User: How can a binder grip a largely helical site where aromatic and aliphatic side chains lie among amides and charges? The target is a DUF1320 domain-containing protein from Bacteroidales.

Target: MFLTIEDYKAVADAQTLDVIYQSDEANLHRAEEYAISEVSSMLSGQYDMTKAFSALGTERDPRLVMITCDIALYHLISWLPKKTGFEIRDIRHKEAKEWLKDVRNGEANTGIPVLTDEGGREIGEIIRYGSEKKNKYDY

Starting 93-residue minibinder: SDPMKEAFANSAGLSVDEFEKLVDLIEEATEDESPSAFGAGMFVLFSYASNTRKKGMSPKEAEKKTEERMKEKGKDMKIFKLVIKIIKDFLGQ

Here is the predicted structure of the unmutated complex.
Amino acid sequence: MFLTIEDYKAVADAQTLDVIYQSDEANLHRAEEYAISEVSSMLSGQYDMTKAFSALGTERDPRLVMITCDIALYHLISWLPKKTGFEIRDIRHKEAKEWLKDVRNGEANTGIPVLTDEGGREIGEIIRYGSEKKNKYDY
Amino acid sequence: SDPMKEAFANSAGLSVDEFEKLVDLIEEATEDESPSAFGAGMFVLFSYASNTRKKGMSPKEAEKKTEERMKEKGKDMKIFKLVIKIIKDFLGQ
Repeated sequence: MFLTIEDYKAVADAQTLDVIYQSDEANLHRAEEYAISEVSSMLSGQYDMTKAFSALGTERDPRLVMITCDIALYHLISWLPKKTGFEIRDIRHKEAKEWLKDVRNGEANTGIPVLTDEGGREIGEIIRYGSEKKNKYDY
Repeated sequence: SDPMKEAFANSAGLSVDEFEKLVDLIEEATEDESPSAFGAGMFVLFSYASNTRKKGMSPKEAEKKTEERMKEKGKDMKIFKLVIKIIKDFLGQ
């Protein structure tokens, strides 16, 4: 799994953790898969998301970890009664989507691996806008 | 339907309708309790229902097992007593 229990502990309160960890671990895997699929669908045109989600431990992009957690939690708790105070999950989900748009547009810095061609050249024009790096070939 | 709700219901050996109703009843019963009460109530639900519906334990054995697990985890036994009654009444056990 890309996400760990420590990752969820960093972004979820004890009540949420009590609910999600008492069920089958397969439910955590499903929610993670939904989150990875959603993030990948937004970024895969510019970034190597297979490589990004294959990273482990400290090799993972910390912001990607947090964003993936927030999206997974949104799916994990969608079934809970509304009066249990879950508006924070809606807010964090929206913020996650906005950050992904900023990364896609090159307006946020990230450690997410860029797509390369067979020769190892970067092929995402948006990456140039989101970093100080210049592709001398890009014109 | 919500595929995550179905997944959680299946983990308990419950239909989605049973799961929804029991979750609502547990939330109502724990609403004015401690901050950890809902989570403890959900622990009772998952333990008891999986033991009876998936593992084939009798209601008496499943209740005893659930009580033992609650004690081992240091969960509030007031919540166990409250929620186990709700689950058993709902399931006709």

Model: It has to cover the greasy groups without stranding polar ones away from water. All structures and outcomes here are computed, not measured.

User: How does binding shift with binder substitutions phenylalanine 8 to asparagine and glutamate 27 to glutamine? Phe8 touches target Ser23, Asn27, Leu76 and Trp79; Glu27 pairs with target Lys83.

Model: Predicted binding shifts downward, with no reliable pose. Losing the ring, the charge or both may be responsible.

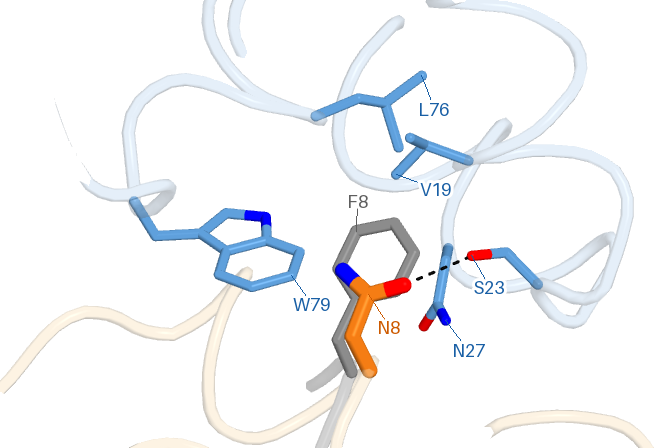
Phenylalanine 8 to asparagine near target Leu76 and Trp79, with the old side chain gray, the new orange and target residues blue. Only one of the repeated predictions is pictured each time, with dashes for its possible hydrogen bonds; the discussion ignores those that don't recur across predictions.

User: How does a variant with aspartate 2 to tryptophan, alanine 7 to glutamine and phenylalanine 8 to asparagine rank? Asp2 grazes target Trp79; Ala7 meets target Arg30.

Model: Far below the reference, our best design so far, in predicted binding. Its placement is uncertain, but the shared loss of Phe8 suggests that ring matters.

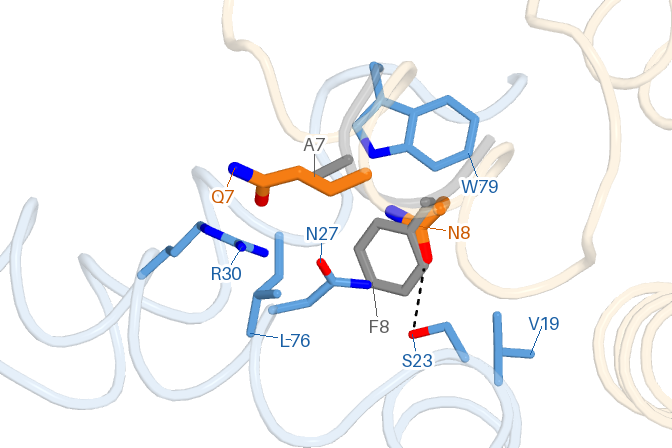
Phenylalanine 8 to asparagine and alanine 7 to glutamine, near target Arg30 and Trp79.

User: Would phenylalanine 19 to aspartate, glutamate 27 to lysine and proline 35 to alanine disrupt binding? The originals touch target Trp79, Lys83 and, faintly, Gln15, respectively.

Model: Yes, modelled binding is disrupted, leaving no dependable pose. Aspartate probably suits target Trp79 poorly, and lysine could repel target Lys83.

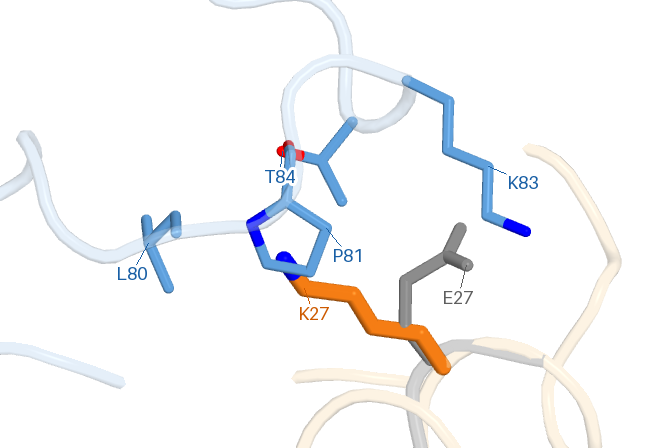
Glutamate 27 to lysine, overlaid on the earlier pose near target Lys83.

User: How does affinity compare with methionine 4 to glutamate and valine 23 to lysine? Met4 nestles among target Ala31, Tyr34, His75 and Leu76; Val23 meets target Trp79 and Pro81.

Model: Predicted affinity falls short of the reference. No clear pose emerges; burying either charge is probably costly.

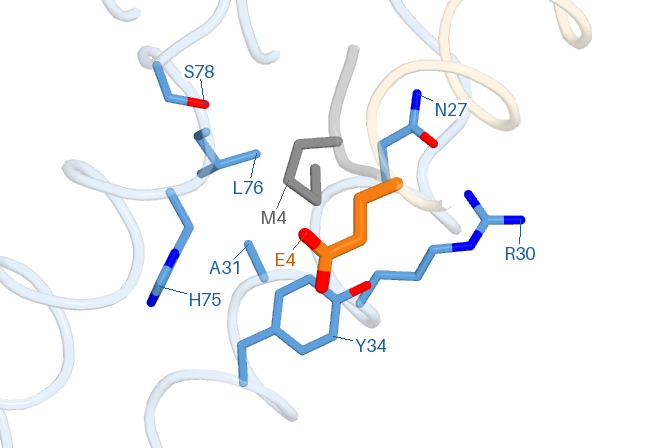
Methionine 4 to glutamate, overlaid on the earlier pose near target Ala31 and His75.

User: Is a variant with aspartate 2 to asparagine, serine 15 to asparagine and alanine 29 to valine predicted to bind less well? Only Asp2 brushes the target.

Model: No, it is predicted to bind about as well. Asn2 rests against target Trp79, apparently adding little, and the others make no lasting contact.

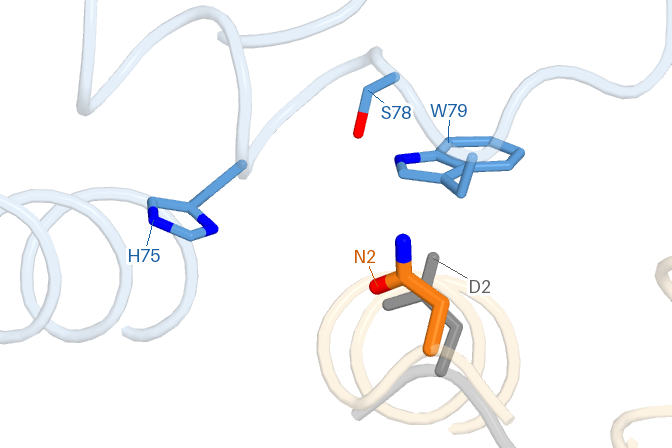
Aspartate 2 to asparagine, near target Ser78 and Trp79.

User: Is the binder expected to be less sticky with glutamate 28 to tyrosine and proline 35 to histidine? Glu28 has no steady partner; Pro35 grazes target Gln15.

Model: No, about equally sticky in the prediction, probably because neither replacement gains a contact.

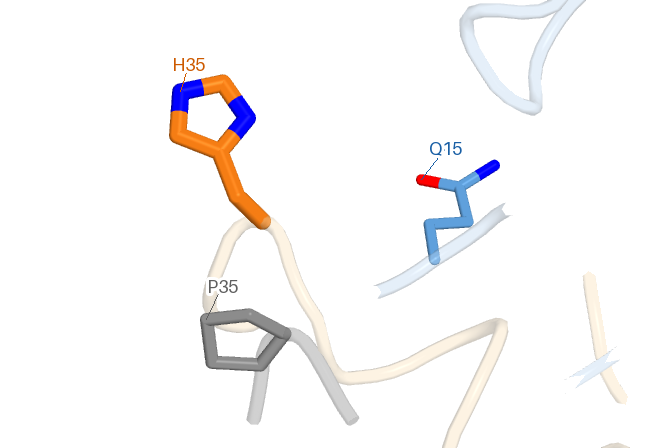
Proline 35 to histidine, near target Gln15.

User: How does binding shift with alanine 7 to asparagine and serine 36 to asparagine? Ala7 meets target Arg30; Ser36 skims target Gln15 and Asp18.

Model: Computed binding hardly shifts. Asn7 leans on target Asn27 instead, and Asn36 stays peripheral. Gains and losses elsewhere may cancel.

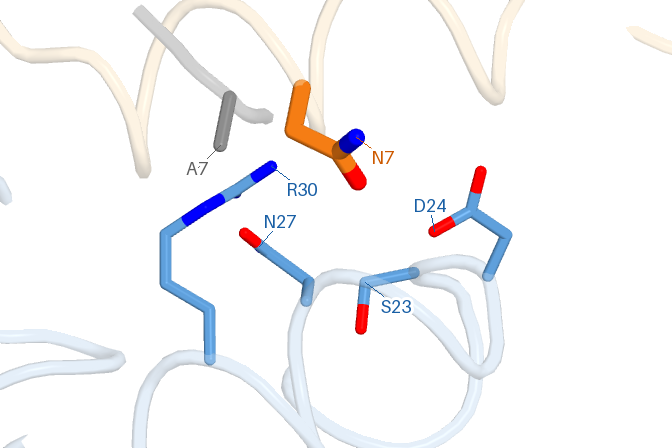
Alanine 7 to asparagine, near target Asn27 and Arg30.

User: Where do lysine 5 to isoleucine, glutamate 31 to alanine and phenylalanine 46 to asparagine rank together? Lys5 touches target Trp79, Glu31 pairs with target Lys83, and Phe46 covers target Gln22 and Ser23.

Model: Far below the reference in predicted binding, without a trustworthy pose. Three separate contacts are at stake, so blame cannot be assigned.

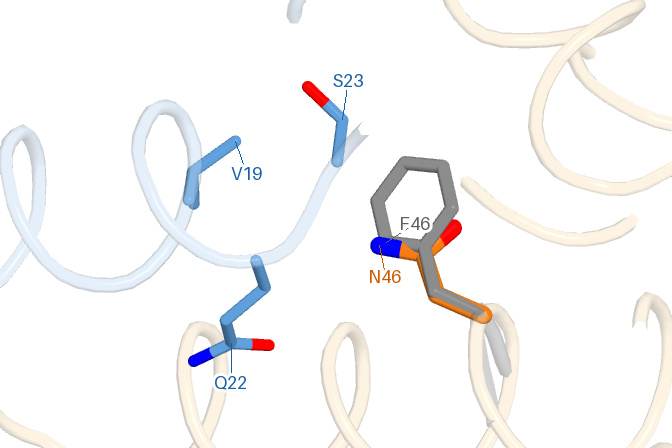
Phenylalanine 46 to asparagine, overlaid on the earlier pose near target Gln22 and Ser23.

User: Would lysine 5 to tyrosine, phenylalanine 8 to tryptophan and methionine 42 to tyrosine disrupt binding? Lys5 and Phe8 meet target Trp79; Met42 meets target Val19.

Model: Yes, predicted binding is severely disrupted. The arrangement is unresolved, but the bulkier rings may overcrowd the interface.

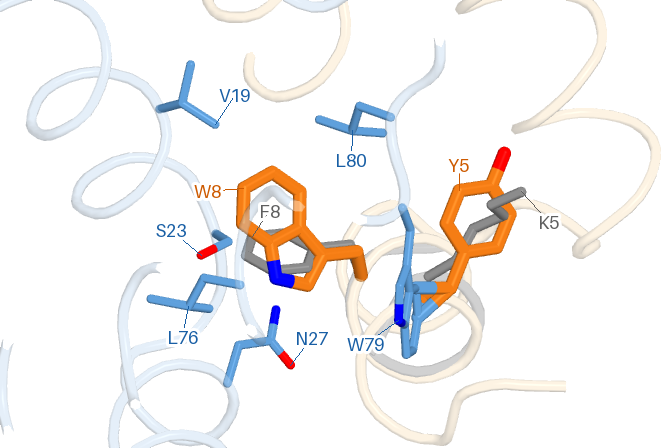
Phenylalanine 8 to tryptophan and lysine 5 to tyrosine, near target Leu76 and Trp79.

User: How does affinity compare with proline 3 to phenylalanine, alanine 7 to serine and proline 35 to asparagine? The prolines graze target Tyr34 and Gln15, respectively; Ala7 meets target Arg30.

Model: This variant far outperforms the reference in predicted affinity and replaces it. Phe3 lies against target Tyr34 and His75, Ser7 hydrogen-bonds to target Asn27 and Arg30, and Asn35 has no steady partner. Aromatic packing and hydrogen bonding could both contribute.

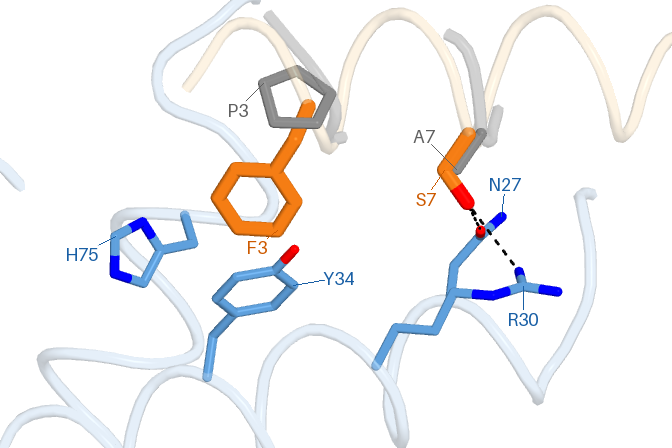
Alanine 7 to serine and proline 3 to phenylalanine, near target Asn27, Arg30, Tyr34 and His75.

User: Is this new reference predicted to bind less well with phenylalanine 3 to proline and methionine 4 to asparagine? Both originals touch target His75, and Met4 also meets target Asn27 and Ala31.

Model: Yes, far less well, by prediction. Pro3 loses contact. Asn4 hydrogen-bonds to the backbone of target His75 but misses Ala31, suggesting it is too short to replace methionine.

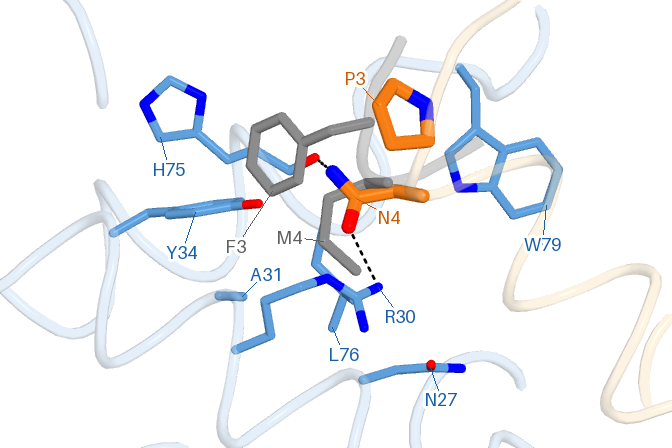
Methionine 4 to asparagine and phenylalanine 3 to proline, near target Ala31, Tyr34 and His75.

User: Is the modelled binder less sticky with methionine 4 to tryptophan and phenylalanine 43 to threonine? Phe43, on the third helix, covers target Asp18 and Gln22.

Model: Yes, it is expected to be much less sticky. Trp4 still reaches target Ala31 and His75, while Thr43 loses target Asp18. Extra bulk at one position or lost coverage at the other could explain it.

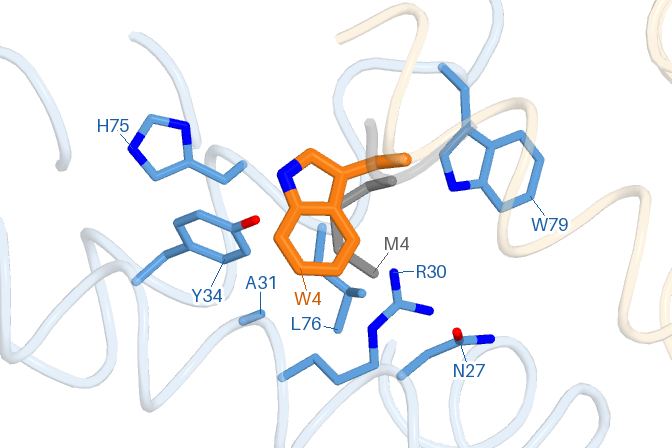
Methionine 4 to tryptophan, near target Ala31, His75 and Leu76.

User: How does binding shift with glutamate 31 to lysine, phenylalanine 43 to isoleucine and phenylalanine 46 to tryptophan? Glu31 pairs with target Lys83; both rings touch target Gln22.

Model: Downward, in the prediction. Ile43 keeps its partners, but Lys31 forfeits the salt bridge and Trp46 loses target Val19 and Ser23. Either loss may matter.

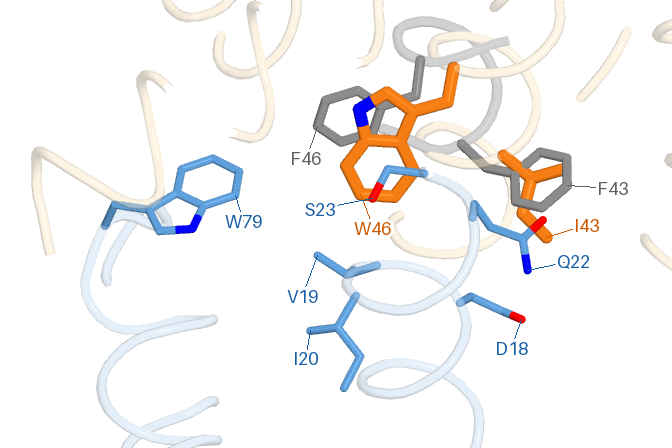
Phenylalanine 46 to tryptophan and phenylalanine 43 to isoleucine, near target Asp18, Val19 and Gln22.

User: Where do methionine 4 to asparagine, phenylalanine 43 to serine and lysine 81 to aspartate rank together? Unlike Met4 and Phe43, Lys81 lacks a target partner.

Model: Far below the reference in computed binding, with no settled pose. Shrinking two hydrophobic interface residues is the likeliest cause.

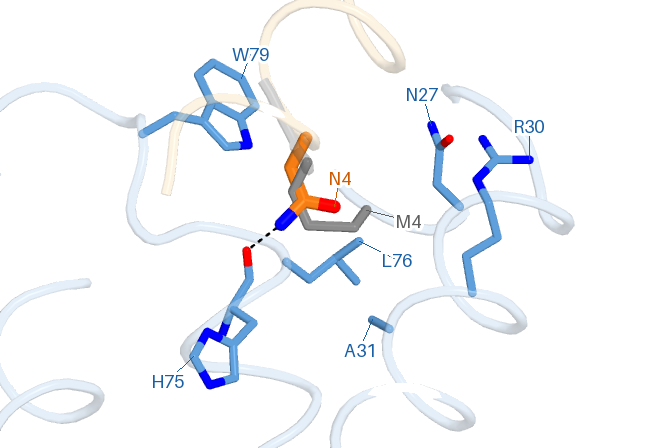
Methionine 4 to asparagine, near target Ala31 and His75.

User: Would serine 7 to alanine and glycine 39 to methionine disrupt binding? Ser7 hydrogen-bonds to target Asn27 and Arg30; Gly39 scarcely reaches target Val19.

Model: No, they enhance predicted binding, and this variant becomes the reference. Met39 extends from the third helix to target Thr16, Val19 and Phe86, probably filling vacant space. Ala7 gives up the hydrogen bonds, so they appear dispensable here.

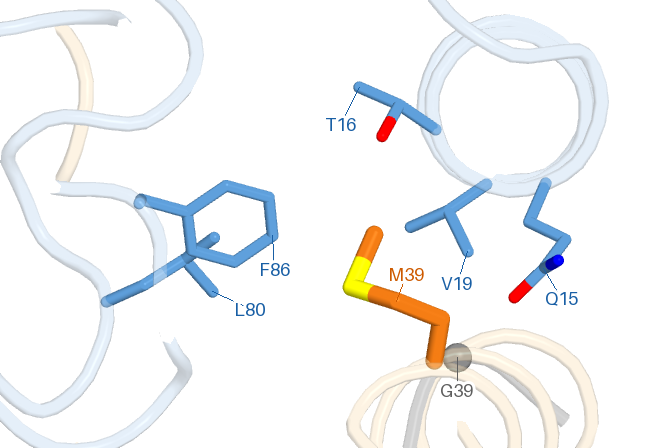
Glycine 39 to methionine, near target Thr16, Val19 and Phe86.

User: How does affinity compare with phenylalanine 3 to proline and phenylalanine 43 to tyrosine? Phe3 touches target Tyr34 and His75; Phe43 covers target Asp18, Val19 and Gln22.

Model: Predicted affinity closely matches the reference, which stays. Pro3 loses contact, while Tyr43 keeps its packing and hydrogen-bonds to target Gln22. Either that compensates, or Phe3 matters less than its contacts suggest.

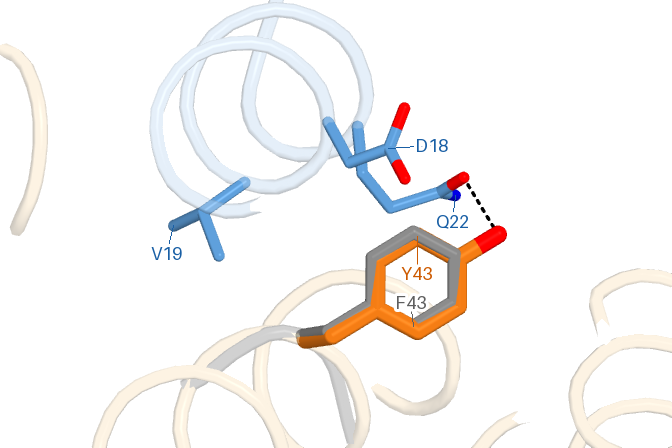
Phenylalanine 43 to tyrosine, near target Asp18, Val19 and Gln22.

User: Which design is best overall?

Model: The one carrying proline 3 to phenylalanine, proline 35 to asparagine and glycine 39 to methionine, predicted to bind far better than the start.

Its sequence: SDFMKEAFANSAGLSVDEFEKLVDLIEEATEDESNSAFMAGMFVLFSYASNTRKKGMSPKEAEKKTEERMKEKGKDMKIFKLVIKIIKDFLGQ

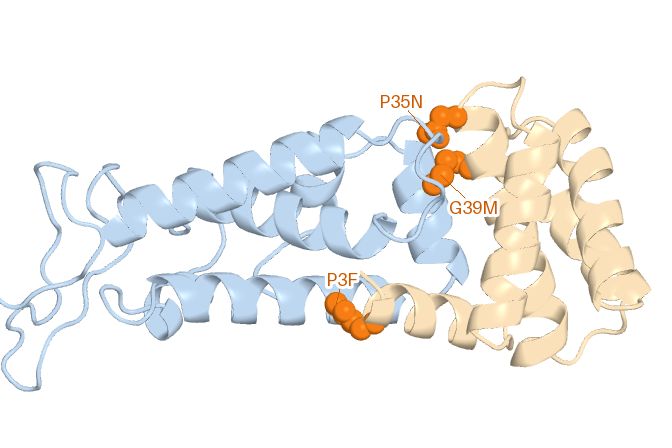
The final complex, target pale blue and binder pale orange, with side chains that differ from the start as orange spheres.

User: What does this target want from a binder?

Model: The predictions favor well-fitted hydrophobic side chains, though no substitution is tested alone. On the binder's first helix, that means Met4 against target Ala31 and His75, Phe8 against target Leu76 and Trp79, and possibly Phe3. On the second, Phe19 and Val23 cover target Trp79 and Pro81. On the third, flexible Met39 and Met42 and aromatic rings at 43 and 46 surround target Val19.

They also favor complementary charges: binder Glu27 beside target Lys83, and binder Lys73 and Lys75 beside target Asp18. They disfavor combinations that put charged or short polar residues at the hydrophobic positions, tryptophan at binder positions 4, 8 or 46, or lysine facing target Lys83.